# Editing an antibody against ribosomal protein bS6

Our target is small ribosomal subunit protein bS6 from Anaplasmataceae: MPLYEFTFIAQQGLTQYELEGLVKGLSSLLTKNGAELLKYEYWGLLDFAYTIDKMNKGHYCMIYIKATPSSMDEFKRKVRLNEDVLRFLCLKKDKLPKGDSLMIQANQV

We start from this antibody Fv, numbered sequentially along each chain: VH: QVQLVQSGAEVKKPGASVKVSCKAFGYTFTNYYIHWVRQAPGQGLEWVGWINPNSGNTNYAQKFQGRVTMTRDTSISTAYMELSRLRSDDTAVYYCARYGPGPTVGNAFGYWGQGTMVTVSS VL: DIQMTQSPSSVSASVGDRVTIACRASQSIKNFLNWYQQRPGKAPQLLIYAASRLQSGVPSRFSGSGSGTDFTLTINSLQPEDFATYYCQQTYSRPLTFGGGTKLEIK

Co-folded model of the target and the binder:
């Protein structure tokens, strides 16, 4: 099954507890369609220059997904309906990265 | 230069309402949530809730549900907090604060208003 | 609700001393803990976010440590301007909650 990097921006007002609930919900959605969430990183509450849909600030999150293309298309469709997810970017990847990304400062001690 | 400027002190009787204003300067008002925090005399800090100035959506601590209303006027970059059916234990300094970024992670109140004293006495 | 317990409630120390303030959460908040300084008659000011990261403009004598439930603010070489009350705060879940404060008095 192909591997995907799925990066998304969540509503600024969510707490970490609610974000974890959101990610758990996304994992359950993937599992229902024969897919699997392999990795989660919280990248921070960030403010980028570009604005689409009136806000450029939110919680930046990354998950790695193992899924068929059809399962990924259904997942994207469902995520577009989630009011807590402002936008996302999905990229096909060849391998799961070793260790944590440089972005993961807030999720580590 | 980011700055939050609040309305002046208020003295109210029990049962009345108070509306505190918080005017934002030096940034795009609609891009950042405004939180309200209060501090009774000689006491610690207590979170009241937040408003998303872009949408007008709000979230209140359960303790204040039904008595607090947060609004904003985006044309003058101003947030408001109204507390109704005032009691003597609502006597506090009320702060607005911008929930904003540290350099890479912005889960903190980086900018605060000067505070508004609300005194409720019979 | 996540309770935040600070100790001690007050401390007296001399200029040049090292002071340590503890903050305990009633459940894990990971590293989503902030420290604020409040001088008398002033609004709180952010010192430390994400448990250990210094806010811009804060002197290096301040440091934070901890994760999960147990956190510490340390002030090395205490200065006269450090006379204030210090609050920890969690942002892990709603309602956002603060510790009860630690009043630092300089002898």
């Amino acid at each position: 099954m192909p591997l995907y990097e799925f990066t998304f921006i969540a509503q600024q007002g969510l707490t970490q507890y609610e974000l974890e609930g959101l990610v758990k919900g996304l994992s359950s959605l993937l599992t229902k369609n024969g897919a699997e969430l392999l990795k989660y990183e919280y990248w921070g509450l960030l403010d980028f220059a570009y604005t689409i849909d009136k806000m450029n600030k939110g919680h930046y999150c990354m998950i790695y997904i193992k899924a068929t293309p059809s399962s990924m298309d259904e997942f994207k469709r469902k995520v577009r309906l989630n009011e807590d997810v402002l936008r996302f970017l999905c990229l096909k990847k060849d391998k799961l990265p070793k260790g944590d990304s440089l972005m993961i400062q807030a999720n580590q001690v | 230069q980011v700055q939050l400027v609040q309305s002046g002190a208020e003295v109210k009787k029990p049962g009345a309402s108070v509306k505190v204003s918080c005017k934002a300067f030096g940034y795009t008002f609609t891009n950042y949530y405004i939180h309200w925090v209060r501090q009774a005399p000689g006491q610690g800090l207590e979170w009241v809730g937040w408003i998303n100035p872009n949408s007008g959506n709000t979230n209140y601590a359960q303790k204040f549900q039904g008595r607090v209303t947060m609004t904003r006027d985006t044309s003058i970059s101003t947030a408001y907090m109204e507390l109704s059916r005032l009691r003597s234990d609502d006597t506090a300094v009320y702060y607005c604060a911008r929930y904003g970024p540290g350099p890479t992670v912005g889960n903190a109140f980086g900018y605060w208003g000067q505070g508004t004293m609300v005194t409720v006495s019979s | 609700d996540i309770q935040m317990t600070q100790s001690p409630s007050s401390v007296s120390a001399s200029v040049g001393d090292r002071v340590t303030i503890a903050c305990r959460a009633s459940q894990s908040i990971k590293n989503f803990l902030n420290w604020y300084q409040q001088r008398p008659g002033k609004a709180p000011q952010l010192l430390i976010y994400a448990a250990s990261r210094l806010q811009s403009g804060v002197p290096s004598r301040f440091s934070g440590s901890g994760s999960g439930t147990d956190f510490t603010l340390t002030i090395n070489s205490l200065q006269p301007e450090d006379f204030a009350t210090y609050y920890c705060q969690q942002t892990y879940s709603r309602p956002l909650t603060f510790g009860g404060g630690t009043k630092l008095e300089i002898k």

Nothing here is measured in a lab; every structure and every effect is a computed prediction.

## Light-chain K30D

Our first candidate reverses a charge in CDR-L1, where light-chain K30 forms a salt bridge with the target's E20. Against the starting design, K30D is predicted to bind far more weakly.

No reliable complex emerges, so we have to infer the reason. Aspartate gives up the salt bridge and would face a glutamate, probably turning attraction into repulsion. We keep the lysine.

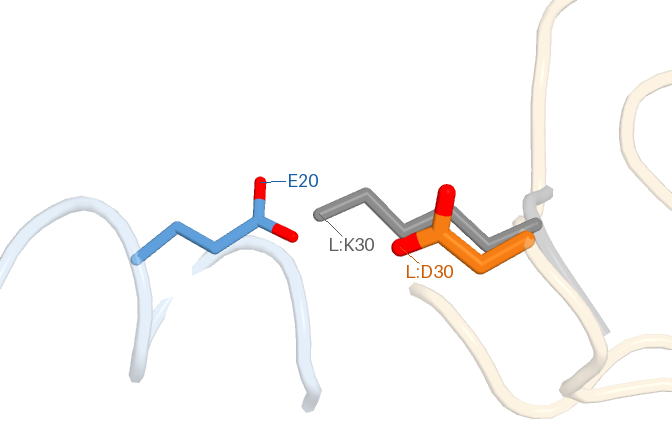
Light-chain K30D is laid onto the earlier pose near target E20, with the old side chain gray, the new one orange and the target's residues blue. Dashes in these pictures mark polar contacts in a single prediction; only those that persist from model to model count as bonds in the text.

## Heavy-chain N54R

Now take heavy-chain N54 in CDR-H2, which has no consistent contact with the target, and make it arginine. The predicted effect on affinity is strongly detrimental.

The antibody can no longer be placed with confidence, and no lost contact of the asparagine explains that. Perhaps a long, positive side chain is unwelcome near the target's K54. The asparagine stays.

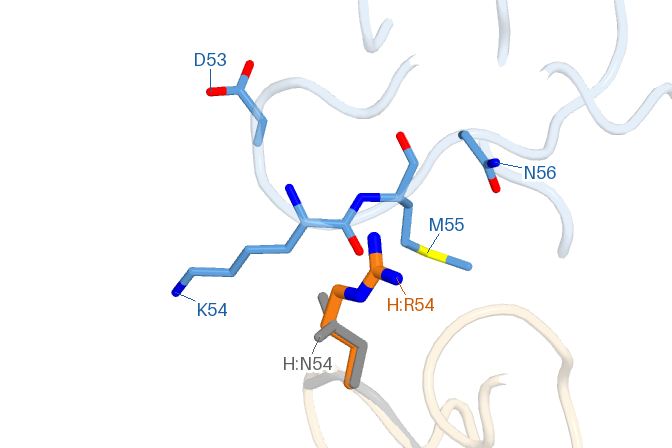
Heavy-chain N54R is overlaid on the earlier pose beside target D53, K54, M55 and N56.

## Light-chain S93D

In CDR-L3, light-chain S93 rests against the target's Y17, and this candidate makes it aspartate. What S93D produces, in the prediction, is much weaker binding.

We get no dependable structure to inspect. A carboxylate may be costly to shield from water against an aromatic ring, especially with the target's acidic E18 nearby. We stay with the starting design.

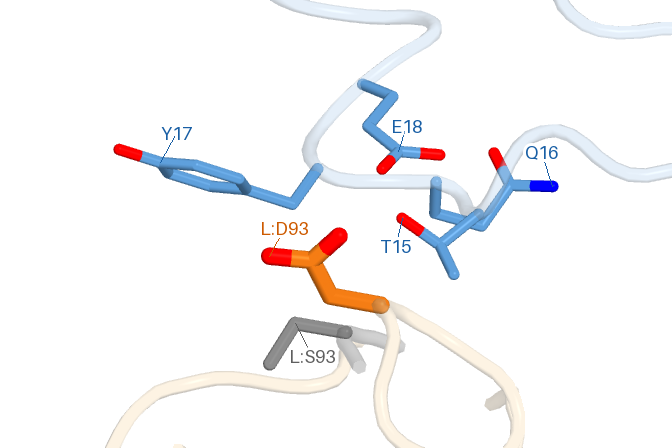
Light-chain S93D is superimposed on the earlier pose with target T15, Q16, Y17 and E18.

## Heavy-chain T30D/Y99A

Here two edits come together. Heavy-chain T30, in CDR-H1, has no regular partner, while heavy-chain Y99, in CDR-H3, lies against the target's L45. Placed in the starting design, T30D/Y99A shifts predicted binding favorably.

D30 just grazes target K54 and M55, and A99 sits against target K57. The neighbors adjust too. Heavy-chain N31 gains hydrogen bonds to target N56, including a backbone-to-backbone bond, and heavy-chain Y32 trades its hydrogen bond to target D47 for packing against N56.

Removing the large ring may let CDR-H1 settle closer, and the aspartate may suit the nearby lysines, but we cannot credit either edit alone. Both go forward in the best design so far.

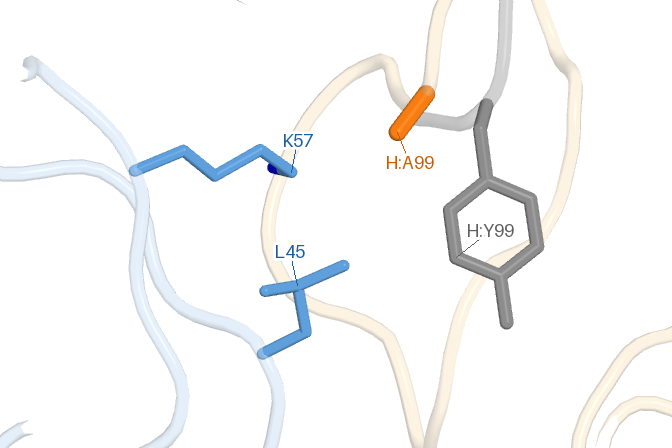
Heavy-chain Y99A is shown with target L45 and K57.

## Heavy-chain G102N/G106N

Next, two CDR-H3 glycines become asparagines. Heavy-chain G102 hydrogen-bonds through its backbone to target D47 and K57, and heavy-chain G106 does likewise to target Y42. Compared with the best design so far, G102N/G106N is far weaker in modelled binding.

The binding geometry becomes uncertain. Glycine permits tight approaches and unusual backbone angles, so added side chains may crowd or distort the loop. This pair cannot tell us which position matters more, and we retain both glycines.

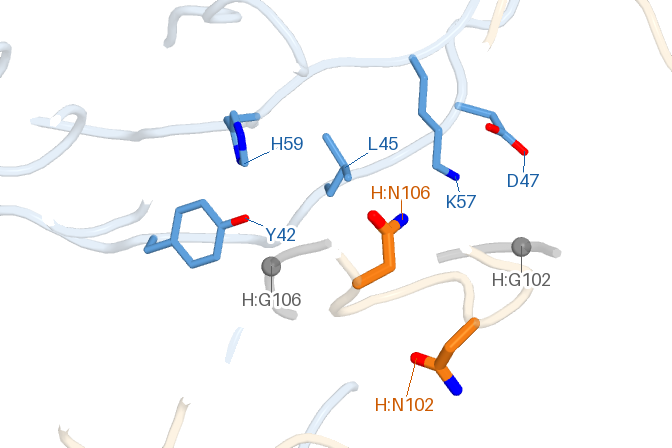
Heavy-chain G102N/G106N appears with target Y42, L45, D47, K57 and H59.

## Heavy-chain G106A

What happens when heavy-chain G106, with its backbone bond to target Y42, gains just a methyl group? The expected effect of G106A on affinity is detrimental.

Alanine loses that bond and only brushes target Y42 and L45. Elsewhere, heavy-chain Y33 loses a hydrogen bond to target Q11 and light-chain R53 leaves target V109, although light-chain R94 picks up target T15. Even a methyl seems enough to displace this part of the loop, so glycine remains.

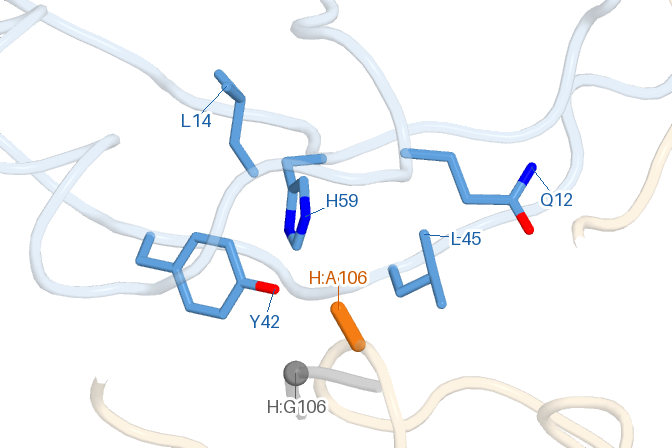
Heavy-chain G106A is drawn among target Q12, L14, Y42, L45 and H59.

## Heavy-chain N107L

One step along CDR-H3, heavy-chain N107 hydrogen-bonds to the backbone of target Q12. This candidate substitutes leucine. What we get is much weaker predicted binding.

There is no trustworthy arrangement from which to read new contacts. Leucine's side chain cannot make the hydrogen bond, but its shape, forked away from the backbone, may simply fit this space badly. We set the edit aside.

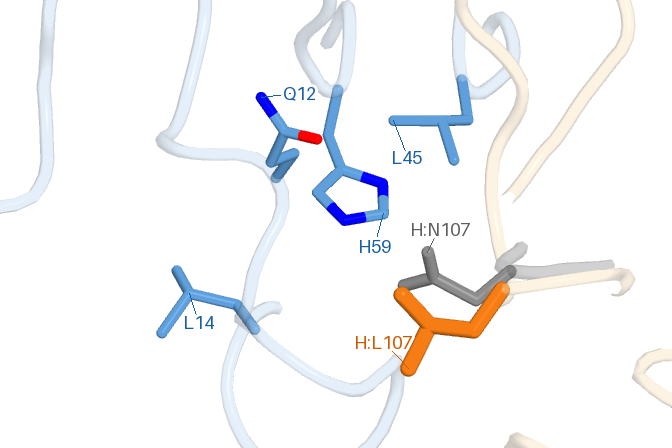
Heavy-chain N107L is laid onto the earlier pose near target Q12, L14, L45 and H59.

## Heavy-chain P103K

Heavy-chain P103, also in CDR-H3, makes only glancing contact with the target strand at L45, L46 and D47. Putting P103K into the best design so far moves predicted binding in a favorable direction.

The lysine lies along target L46 and hydrogen-bonds to the target's own N107, in a helix. It plausibly uses both parts of its side chain: the hydrocarbon stem covers the leucine while the amino tip reaches a polar partner. We carry K103 forward.

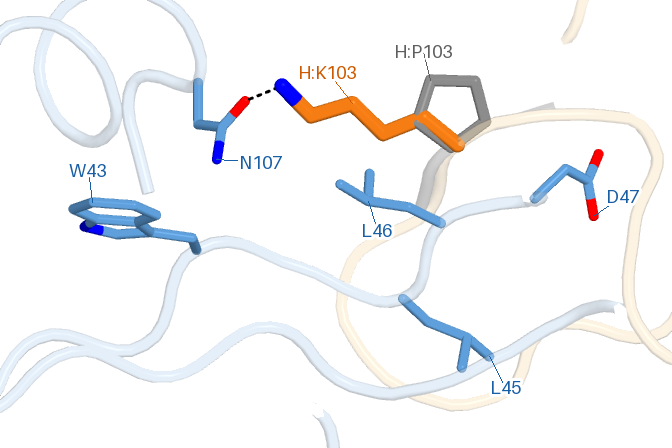
Heavy-chain P103K is shown beside target W43, L45, L46, D47 and N107.

## Heavy-chain G106F

We return to heavy-chain G106 and its backbone bond to target Y42, this time with phenylalanine. Relative to the best design so far, G106F is computed to bind far more weakly.

The ring does find target Y42 and G44, but the backbone bond disappears. Heavy-chain K103 also loses target L46 and N107, and heavy-chain T104 loses its backbone pairing with target L45. As with alanine, added bulk apparently pushes the loop out of position, and local packing does not repay the cost. We keep glycine.

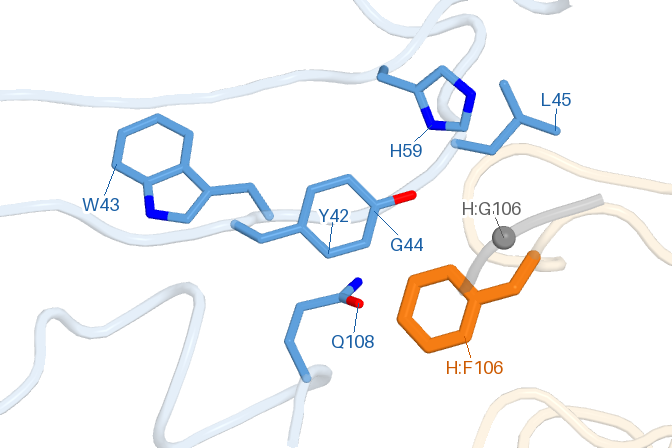
Heavy-chain G106F appears with target Y42, W43, G44, L45, H59 and Q108.

## Heavy-chain N107I

In the best design so far, heavy-chain N107 bonds to the backbone of target Q12 and also leans on target L45. Now it becomes isoleucine. The predicted effect on affinity is beneficial.

I107 exchanges those contacts for packing against target G13, so the hydrogen bond is dispensable. Remember that leucine, with the same atoms, fares badly. Isoleucine branches nearer the backbone, which may better fit the surface a glycine leaves exposed. That comparison is imperfect, because the leucine candidate lacks heavy-chain K103. We take I107 forward.

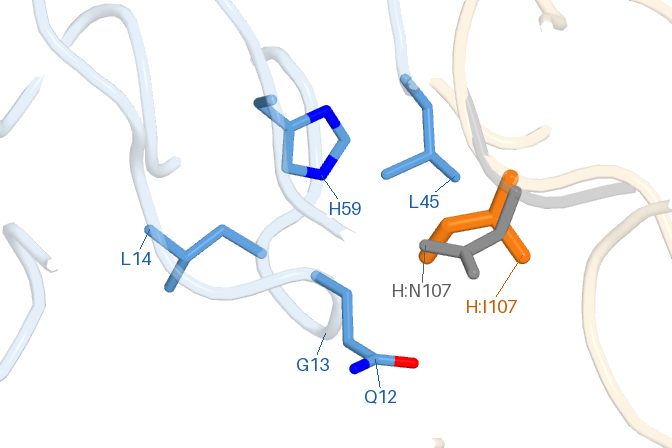
Heavy-chain N107I is drawn with target Q12, G13, L14, L45 and H59.

## Heavy-chain N52G/G102Y

This candidate removes one side chain and adds another. Heavy-chain N52, in CDR-H2, lightly touches target M55, while heavy-chain G102 makes backbone bonds to target D47 and K57. What N52G/G102Y yields is weaker modelled binding.

G52 has no lasting contact. Y102 packs against target D47 and bonds to its backbone, while heavy-chain P101 takes over the bond to K57. Heavy-chain Y33 gains packing with target Q11, but heavy-chain N54 and I107 lose target M55 and G13, respectively. Those losses may outweigh the gains, though we cannot divide the blame between the edits. Neither is kept.

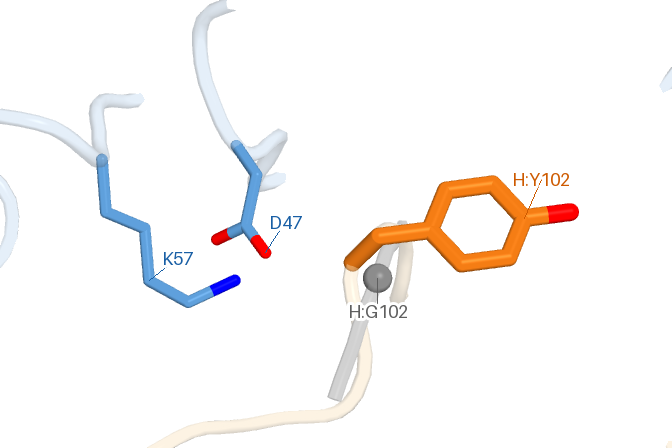
Heavy-chain G102Y is shown next to target D47 and K57.

## Heavy-chain T104M

Heavy-chain T104, in CDR-H3, pairs backbone to backbone with target L45. Introduced into the best design so far, T104M shifts expected binding unfavorably.

Methionine preserves that bond, so the direct contact does not explain the result. Heavy-chain V105 loses its packing against target Y42 and heavy-chain N31 its bond to target T51, while light-chain R94 gains a bond to the backbone of target G13. Threonine's branched side chain may help shape the loop, and it stays.

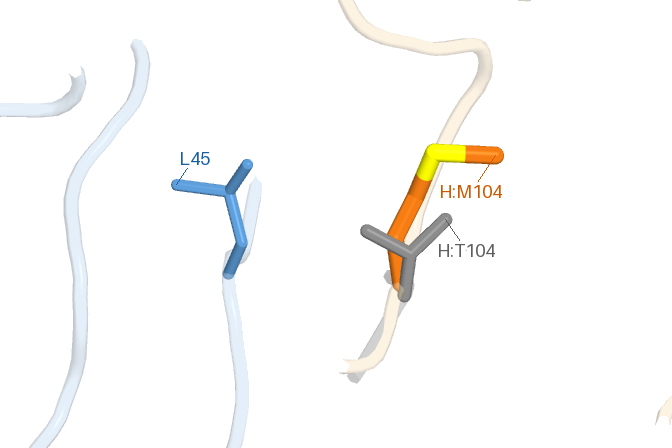
Heavy-chain T104M appears beside target L45.

## Heavy-chain K103V

Now valine replaces heavy-chain K103, which covers target L46 and hydrogen-bonds to target N107. Next to the best design so far, K103V is predicted to be a far weaker binder.

The prediction settles on no clear binding mode. Valine is short and has no polar tip, so it probably cannot span both target residues, and its branching might also disturb the loop. We hold on to lysine.

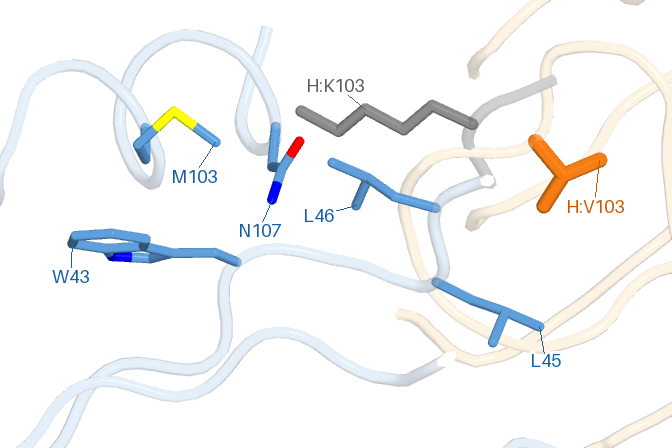
Heavy-chain K103V is overlaid on the earlier pose with target W43, L45, L46, M103 and N107.

## Heavy-chain Y33R

Over in CDR-H1, heavy-chain Y33 hydrogen-bonds to target Q11, bonds through its backbone to Q12, and lies against Q12, G13 and M55. The computed effect of Y33R on affinity is severely detrimental.

Notice that arginine keeps all of these except M55. However, heavy-chain W50 loses both its packing and its hydrogen bond with target G13, and heavy-chain N31 loses its bond to target T51. The flat, rigid ring probably supports its neighbors in a way a flexible, charged chain cannot. Tyrosine remains.

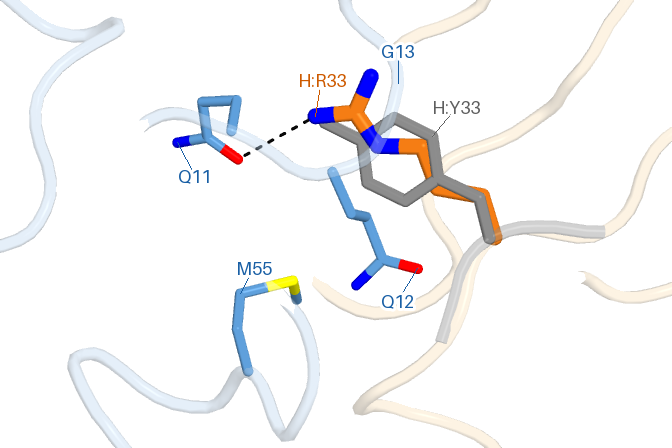
Heavy-chain Y33R is drawn with target Q11, Q12, G13 and M55.

## Light-chain F32W

Light-chain F32, in CDR-L1, nestles against target Q16 and Y42, and here it becomes tryptophan. What F32W produces is much weaker predicted binding.

Tryptophan touches the same residues, and the losses turn up on the other chain. Heavy-chain Y33 leaves target M55, heavy-chain W50 loses its bond to target G13, and heavy-chain I107 no longer packs there. The larger ring may act as a wedge that tilts the antibody. We keep phenylalanine.

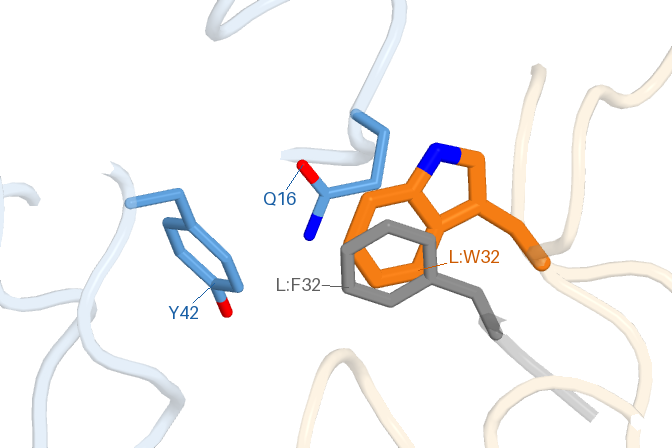
Light-chain F32W is shown with target Q16 and Y42.

## Heavy-chain K103N/light-chain R94H

This candidate edits both chains. Heavy-chain K103 engages target L46 and N107, while light-chain R94, in CDR-L3, lies against target E18 and forms a salt bridge with it. Together in the best design so far, K103N/R94H shift predicted binding very unfavorably.

No convincing complex remains. Asparagine lacks lysine's reach, and histidine is shorter than arginine and mostly neutral, so either or both could be responsible. We adopt neither.

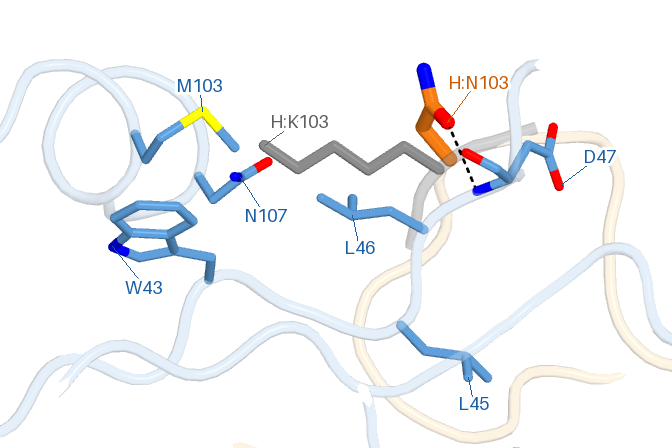
Heavy-chain K103N is superimposed on the earlier pose near target W43, L45, L46, D47, M103 and N107.

## Heavy-chain T30D/Y99A/P103K/N107I

The best design overall carries heavy-chain T30D/Y99A/P103K/N107I and an unchanged light chain. It is predicted to bind far better than the start, with a confidently modelled interface.

Here is its sequence: VH: QVQLVQSGAEVKKPGASVKVSCKAFGYTFDNYYIHWVRQAPGQGLEWVGWINPNSGNTNYAQKFQGRVTMTRDTSISTAYMELSRLRSDDTAVYYCARAGPGKTVGIAFGYWGQGTMVTVSS VL: DIQMTQSPSSVSASVGDRVTIACRASQSIKNFLNWYQQRPGKAPQLLIYAASRLQSGVPSRFSGSGSGTDFTLTINSLQPEDFATYYCQQTYSRPLTFGGGTKLEIK

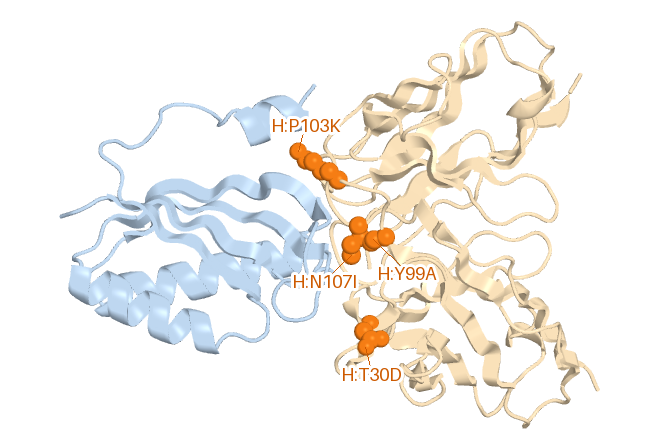
The whole final complex shows the target in pale blue, the binder in pale orange and the side chains that differ from the start as orange spheres.

So what does this target want? The predictions favor a CDR-H3 whose backbone can bond directly to target Y42, L45, D47 and K57. That points to glycine at heavy-chain 106, probably glycine at 102, and threonine over methionine at 104. Heavy-chain 103 favors lysine's long stem and polar tip, and 107 favors isoleucine against target G13. Heavy-chain D30 and A99 are supported as a pair, accompanied by new bonds from heavy-chain N31 to target N56.

Around that loop, the predictions favor the aromatic heavy-chain Y33 against target Q11 to G13, and a ring no larger than phenylalanine at light-chain 32. The target's acidic helix is best met by positive light-chain K30 at E20, probably light-chain R94 at E18, and small, neutral light-chain S93 at Y17. Light-chain Y92 also contacts this helix extensively, though no candidate tests it.

What the predictions disfavor is negative charge facing that helix, arginine at heavy-chain 33 or 54, valine at heavy-chain 103, leucine at heavy-chain 107, and even a small side chain at heavy-chain 106.